Single replacements in a nanobody against a bacterial helix-turn-helix regulator

The target is a helix-turn-helix transcriptional regulator from Bacteria, possibly one domain of a longer protein.

Target sequence: MSLSKQQSTQLKTFGAAVRRLRNAQNLTQERLAERVQLNPRTVQKIEAGDVNILLTTVFRIQKALGCRWEDLLG

Starting nanobody, numbered sequentially along the chain: QVQLQESGGGLVQAGGSLRLSCAASGYTVSSYVMGWYRQAPGKEREFVAAIFPKGFTLYADSVKGRFTISRDNAKNTVYLQMNSLKPEDTAVYYCAAIDDTPTGTTYWGQGTQVTVSS

In silico complex, binder last:
């Protein structure tokens, strides 16, 4: 697997985990975006694995969802 | 006690490569978020790359595609492979161990100088 494909797969896996954990808490993308100080379109792109993510954004999402790293990154 | 020791810095021509190492003691690198940051003179320290316990990696946009973070759990060491180096990559590079629990603390190495000449 090339480096680019590996990175894309990781972002899609991360995005799927965010969606799963968000849905488990009955949060909309808009509510999550509010908690992490992003616009809802950015949350959509994150959950789809369509955008690179800053480390601080990962930490904000982890804190907003109240999960452990194992839950989010797996 | 937690200690981080960077190595592998130096002077390199633009387009060249360097591999930085961060040897950890006092904790297991696979249990924490490990990262590389850099600080150029007169600038704030900035994020470069991170690797998470299960191997998830993140990169700053400015280094994506050129730098690769990796980990060797047997040696308790994190690496930063830096390819296609540019003068703007010149900085002191710091290894970091990030404990992102509510009471967690970031541990920093002393840093290693990377200088990229044009």
């Amino acid at each position: 697997m090339s480096l680019s494909k590996q990175q894309s797969t990781q972002l899609k896996t991360f995005g799927a985990a965010v969606r799963r954990l968000r849905n488990a808490q009955n949060l909309t993308q808009e509510r999550l975006a509010e908690r992490v100080q992003l616009n809802p379109r950015t949350v959509q792109k994150i959950e789809a694995g369509d955008v690179n993510i800053l480390l601080t954004t990962v930490f904000r999402i982890q804190k907003a969802l109240g999960c452990r790293w194992e839950d989010l990154l797996g | 006690q937690v200690q981080l020791q960077e190595s592998g810095g130096g002077l390199v021509q633009a387009g060249g490569s360097l591999r930085l190492s961060c040897a950890a003691s006092g904790y297991t690198v696979s249990s924490y978020v490990m990262g590389w940051y850099r600080q150029a003179p007169g600038k704030e320290r900035e994020f470069v790359a991170a690797i998470f316990p299960k191997g998830f990696t993140l990169y700053a946009d400015s280094v994506k595609g050129r730098f690769t973070i990796s980990r060797d759990n047997a040696k308790n060491t994190v690496y930063l492979q830096m390819n296609s180096l540019k003068p703007e990559d010149t900085a002191v590079y710091y290894c970091a161990a990030i404990d992102d629990t509510p009471t967690g603390t970031t541990y920093w190495g002393q840093g290693t100088q990377v200088t990229v000449s044009s």

Every structure and every binding outcome below is a computed estimate, not a measurement, and would need experiments to confirm it.

1. Q: Would F52→L be a step backward for this binder, taking the starting design as the template?
A: Yes, predicted binding worsens, and the template stays as it was. F52 sits in CDR2 of the binder, where its ring rests against L55, V58, W69 and L73 of the target. With L52 the model settles on no trustworthy placement, so there are no new contacts to compare. Leucine is also greasy but smaller and not aromatic, so it probably fills this broad hydrophobic patch less well.

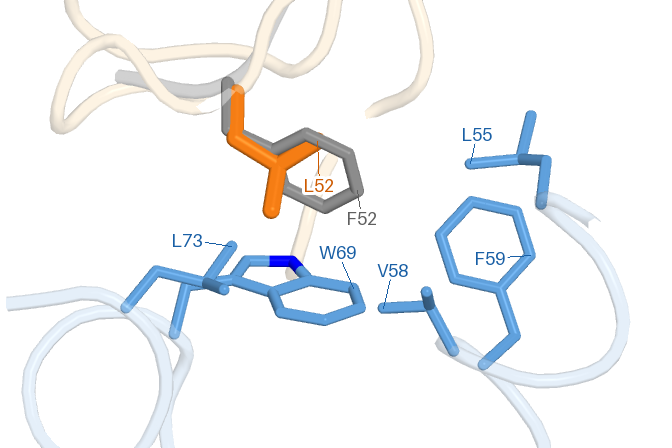
F52→L, with the old side chain in gray, the new one in orange and target residues L55, V58, F59, W69 and L73 in blue; the variant is laid onto the earlier pose. The close-ups each come from a single predicted structure, whose polar contacts are dashed; the text goes by what most predictions agree on, which may be fewer bonds.

2. Q: How does I98→Y look for binding?
A: Unremarkable, with predicted binding about unchanged, so the replacement is not carried forward. I98 belongs to CDR3 and touches the target's F59. Y98 keeps that contact and adds L55, while the binder's K64 gains a contact with Q7. The extra contacts bring no predicted gain, and the contacts alone don't say why. This position seems to accept either a greasy side chain or an aromatic one with a polar end.

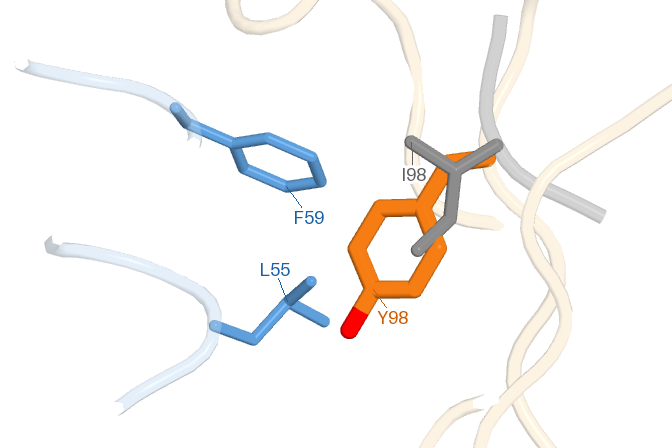
I98→Y beside target residues L55 and F59.

3. Q: True or false: compared with the template, A50→I changes binding to the target very little?
A: False; predicted binding deteriorates, and A50 stays. This small CDR2 residue lies against the target's L55. I50 is just as greasy but bulkier, and the model finds no reliable placement for the variant. One possible reading is that there is little spare room here for a larger side chain.

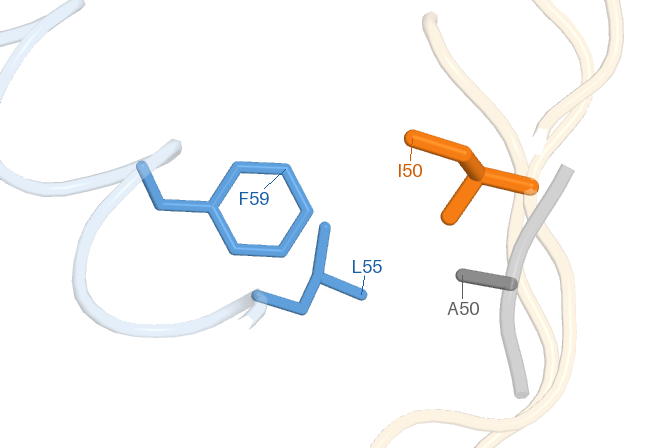
A50→I near target residues L55 and F59.

4. Q: Rank F56→K against the template: which is predicted to bind the target more strongly?
A: The template, so F56 is kept. In CDR2, F56 packs against the target's Q10, F14 and L73. K56 replaces an aromatic ring with a flexible, positively charged chain, and no dependable pose emerges. The likely trouble is that a charge is a poor match for the greasy faces of F14 and L73.

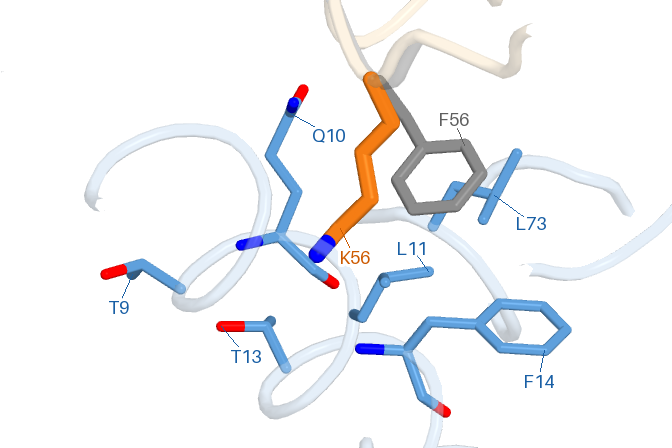
F56→K, laid onto the earlier pose, with target residues T9, Q10, L11, T13, F14 and L73.

5. Q: The same position again, now without a charge. Evaluate F56→I: better binder, worse binder, or equivalent?
A: Worse binder, by prediction, and the template again stands. F56 starts from the same contacts with Q10, F14 and L73, and I56 also leaves the model without a convincing pose. Isoleucine is hydrophobic, so greasiness alone does not appear to be enough; the missing aromatic ring may be what matters.

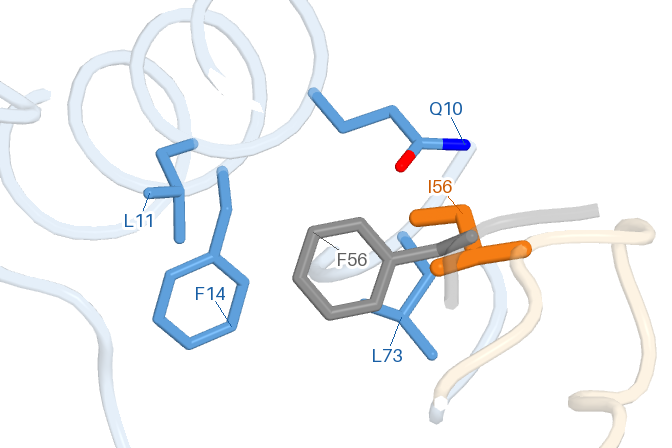
F56→I with target residues Q10, L11, F14 and L73.

6. Q: Is F52→E likely to make the binder stickier toward the target?
A: No, it is predicted to be less sticky, and F52 remains. In the template this CDR2 ring covers L55, V58, W69 and L73 of the target. E52 puts a negative charge in its place, and no trustworthy arrangement results. A charged side chain probably pays a price for being placed among so many hydrophobic neighbors.

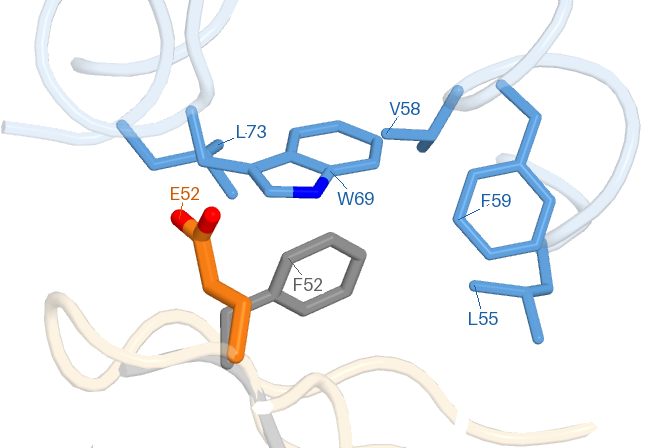
F52→E, laid onto the earlier pose, with target residues L55, V58, F59, W69 and L73.

7. Q: Would K54→T be a step backward for this binder?
A: No, a large step forward: predicted binding is far better, and T54 enters the template. K54, in CDR2, makes only slight contact with L73 and G74 at the end of the target chain. T54 packs properly against L73. Elsewhere, the binder's K64 now touches Q7 and the backbone of G65 hydrogen-bonds to Q7, while D100 loses its contact with W69. A shorter, uncharged side chain plausibly suits L73 better than lysine does.

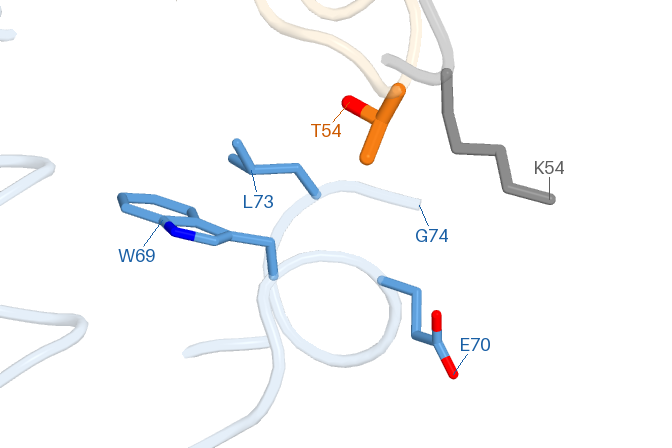
K54→T near target residues W69, E70, L73 and G74.

8. Q: With T54 now in the template, how does F56→Y look for binding?
A: Poor; predicted binding deteriorates by a large margin, and F56 stays. Y56 still touches the target's Q10 and L73 but no longer F14, although T54 picks up contacts with W69 and E70. Tyrosine keeps the aromatic ring and adds a polar hydroxyl, which may fit badly next to F14. The size of the drop is more than these contacts can explain.

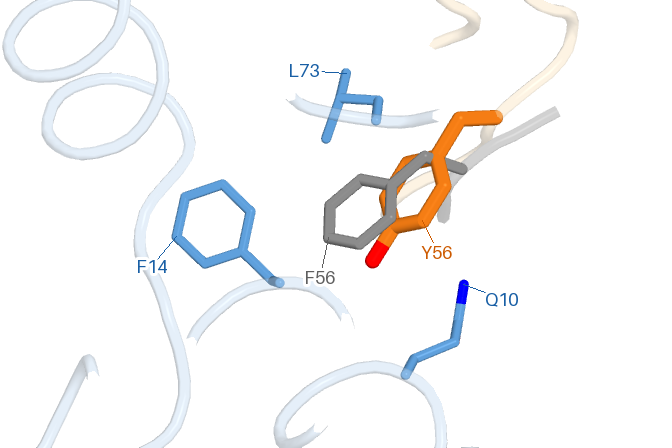
F56→Y with target residues Q10, F14 and L73.

9. Q: True or false: compared with the template, A50→S changes binding to the target very little?
A: False; predicted binding deteriorates, and A50 is retained. In CDR2, both A50 and S50 only graze the target's L55, so the listed contacts don't account for the loss. Serine is nearly as small as alanine but polar, and that polarity beside a leucine may be part of the cost.

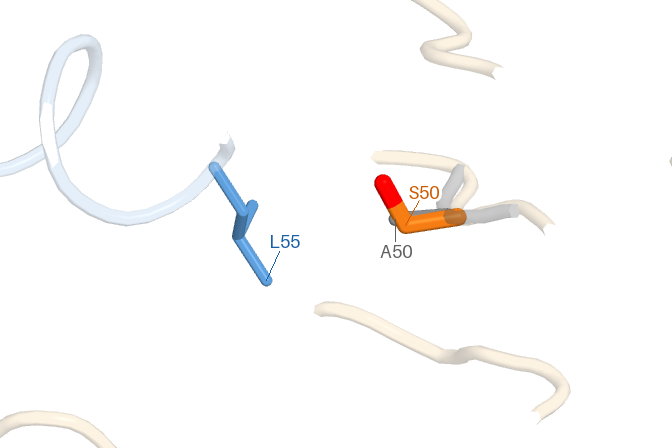
A50→S beside target residue L55.

10. Q: Rank L58→Y against the template: which is predicted to bind the target more strongly?
A: The template, by a wide margin, so L58 stays. L58, in CDR2, packs against L55 and V58 of the target. Y58 reaches I53, L54 and L55, and its side chain hydrogen-bonds to the backbone of I53 and L54, but contact with V58 is gone. Around it, F52 loses F59, F56 loses F14, and the backbone of T57 loses its hydrogen bond to Q10, while V33, P53 and T54 gain contacts with W69 or E70. Perhaps the larger side chain disturbs neighbors that were already well placed.

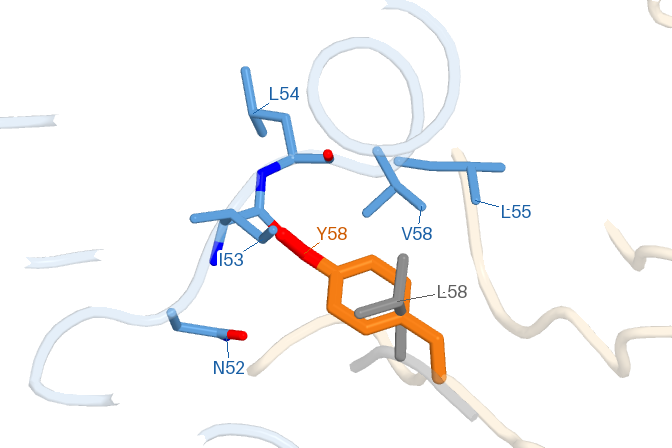
L58→Y with target residues N52, I53, L54, L55 and V58.

11. Q: Evaluate F52→W: better binder, worse binder, or equivalent?
A: Worse binder, by prediction, and F52 is kept. In the current template F52 touches L55, V58, F59, W69 and L73, and W52 touches the same five target residues. T54 even gains contact with W69, and D100 gains a hydrogen bond to it. Nothing in the contacts explains the loss; tryptophan's extra bulk may simply fit less comfortably.

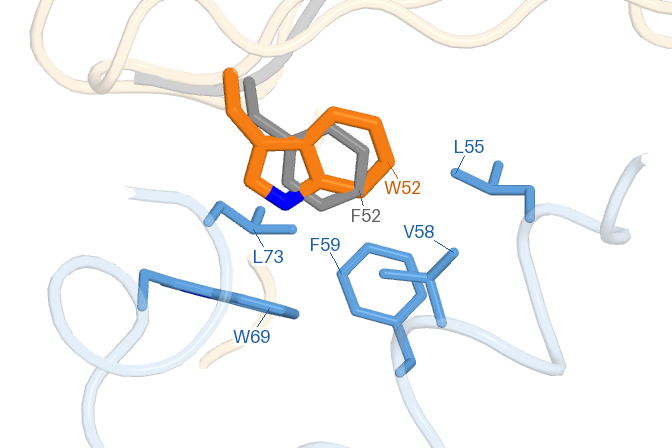
F52→W with target residues L55, V58, F59, W69 and L73.

12. Q: Is Y59→R likely to make the binder stickier toward the target?
A: No, it is predicted to be much less sticky, so Y59 stays. Y59, at the end of CDR2, packs on the target's Q7, and its backbone hydrogen-bonds to N52. R59 is left with only a glancing approach to N52. T57 also loses both of its hydrogen bonds to Q10, and F52 loses F59, though T54 gains W69. Swapping a flat aromatic ring for a long charged chain probably gives up the packing on Q7.

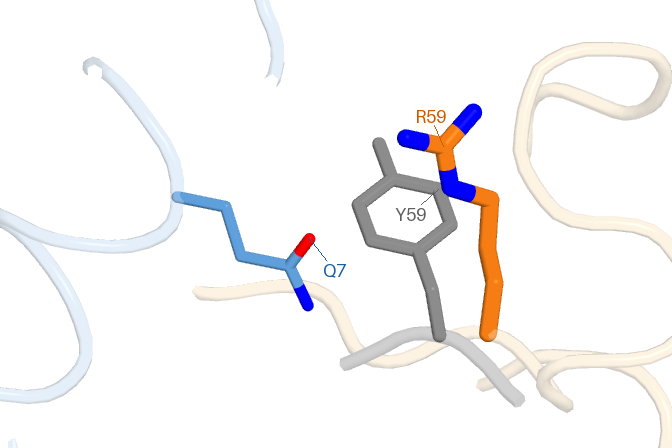
Y59→R near target residue Q7.

13. Q: Would G55→T be a step backward for this binder?
A: Yes, predicted binding worsens, and G55 remains in the template. This CDR2 glycine barely approaches the target's Q10, and T55 comes no closer. The one recorded change is elsewhere: F52 no longer touches F59. Glycine has no side chain and gives the backbone unusual freedom, so the added side chain may unsettle the loop rather than a direct contact.

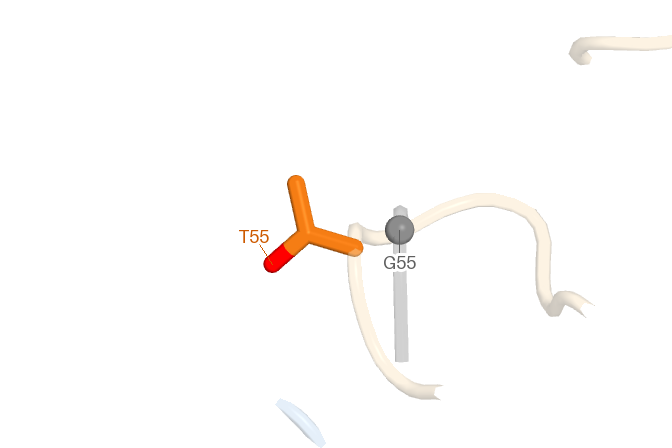
G55→T, at a position with no target residue close enough to be drawn.

14. Q: How does L58→M look for binding?
A: Poor; predicted binding deteriorates, and L58 is kept. M58 holds on to L55 and V58 and adds I53 and L54, so its own contacts grow. Meanwhile F52 loses F59, and the backbone of G65 loses its hydrogen bond to Q7. Methionine is greasy but longer and more flexible than leucine; the compact shape of leucine may suit this spot better.

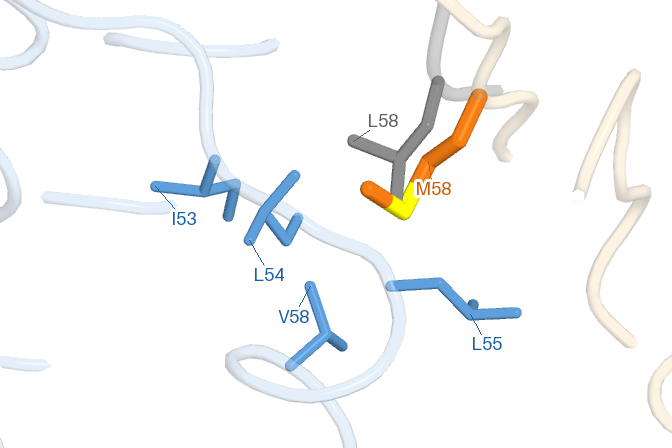
L58→M with target residues I53, L54, L55 and V58.

15. Q: True or false: compared with the template, F56→W changes binding to the target very little?
A: False; predicted binding improves, and W56 joins the template. W56 keeps Q10, F14 and L73, adds V58, and its side chain hydrogen-bonds to the backbone of Q10. T54 also gains W69, and D61 packs on N52. A larger aromatic side chain likely covers more of this greasy surface while still satisfying a polar partner.

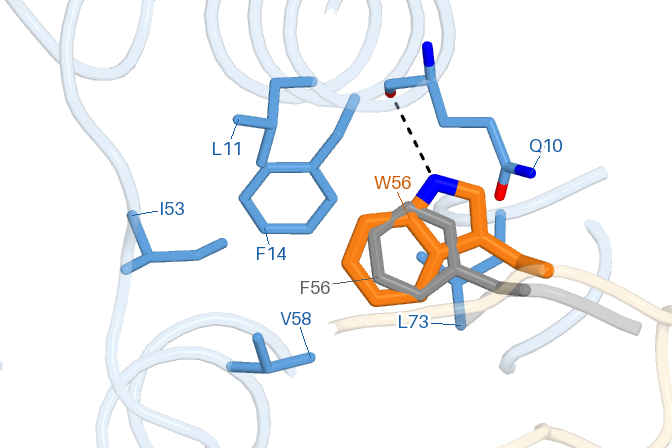
F56→W with target residues Q10, L11, F14, I53, V58 and L73.

16. Q: Rank D100→I against the template: which is predicted to bind the target more strongly?
A: The variant, so I100 is carried forward. In CDR3, D100 packs on the target's F59, and its backbone hydrogen-bonds to K63. I100 gives up that hydrogen bond but packs on both F59 and W69, while T54 loses its contact with W69. An uncharged, greasy side chain is probably the better companion for two aromatic rings.

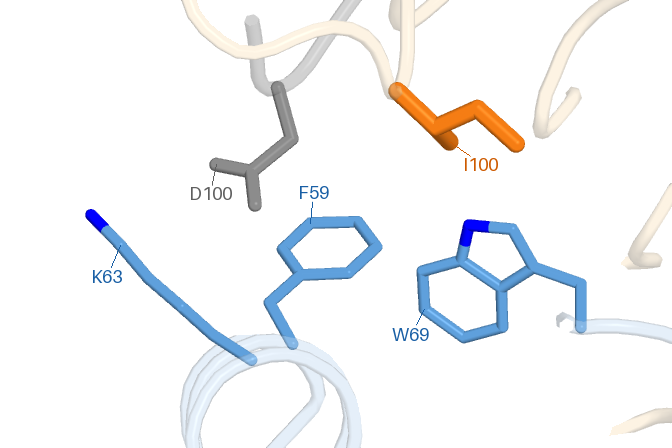
D100→I with target residues F59, K63 and W69.

The best design overall is the template after this step. It carries K54→T, F56→W and D100→I, and is predicted to bind far better than the starting nanobody.

Final nanobody: QVQLQESGGGLVQAGGSLRLSCAASGYTVSSYVMGWYRQAPGKEREFVAAIFPTGWTLYADSVKGRFTISRDNAKNTVYLQMNSLKPEDTAVYYCAAIDITPTGTTYWGQGTQVTVSS

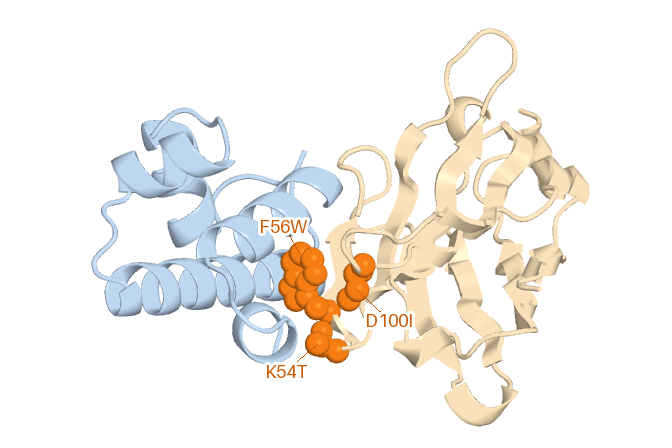
The whole final complex, with the target in pale blue, the binder in pale orange, and the side chains that differ from the start as orange spheres.

What does this target want from a binder? The predictions favor a greasy, largely aromatic CDR2 surface set against L55, V58, F59, W69 and L73, with polar contacts to Q7, Q10 and N52 around it.

At position 52, keep phenylalanine: the smaller leucine, the charged glutamate and the larger tryptophan all score as worse. At position 56, favor tryptophan. Phenylalanine is next best, while lysine, isoleucine and tyrosine all lose ground, so neither greasiness nor an aromatic ring is sufficient alone. At position 54, threonine is strongly preferred to lysine.

Keep A50, L58 and G55. Both replacements tried at 50 and both at 58 are predicted to hurt, even where new contacts appear, and so is the single one at 55. Y59 also looks important, though arginine is the only alternative tested. In CDR3, position 100 favors isoleucine over aspartate, while position 98 tolerates isoleucine or tyrosine.

Avoid placing charges against the hydrophobic patch, and be wary of counting contacts: several replacements gain some and are still predicted to bind worse. V33, F47, T57, D61, K64, G65 and F67 also touch the target in the final model, but none was replaced, so their importance remains untested.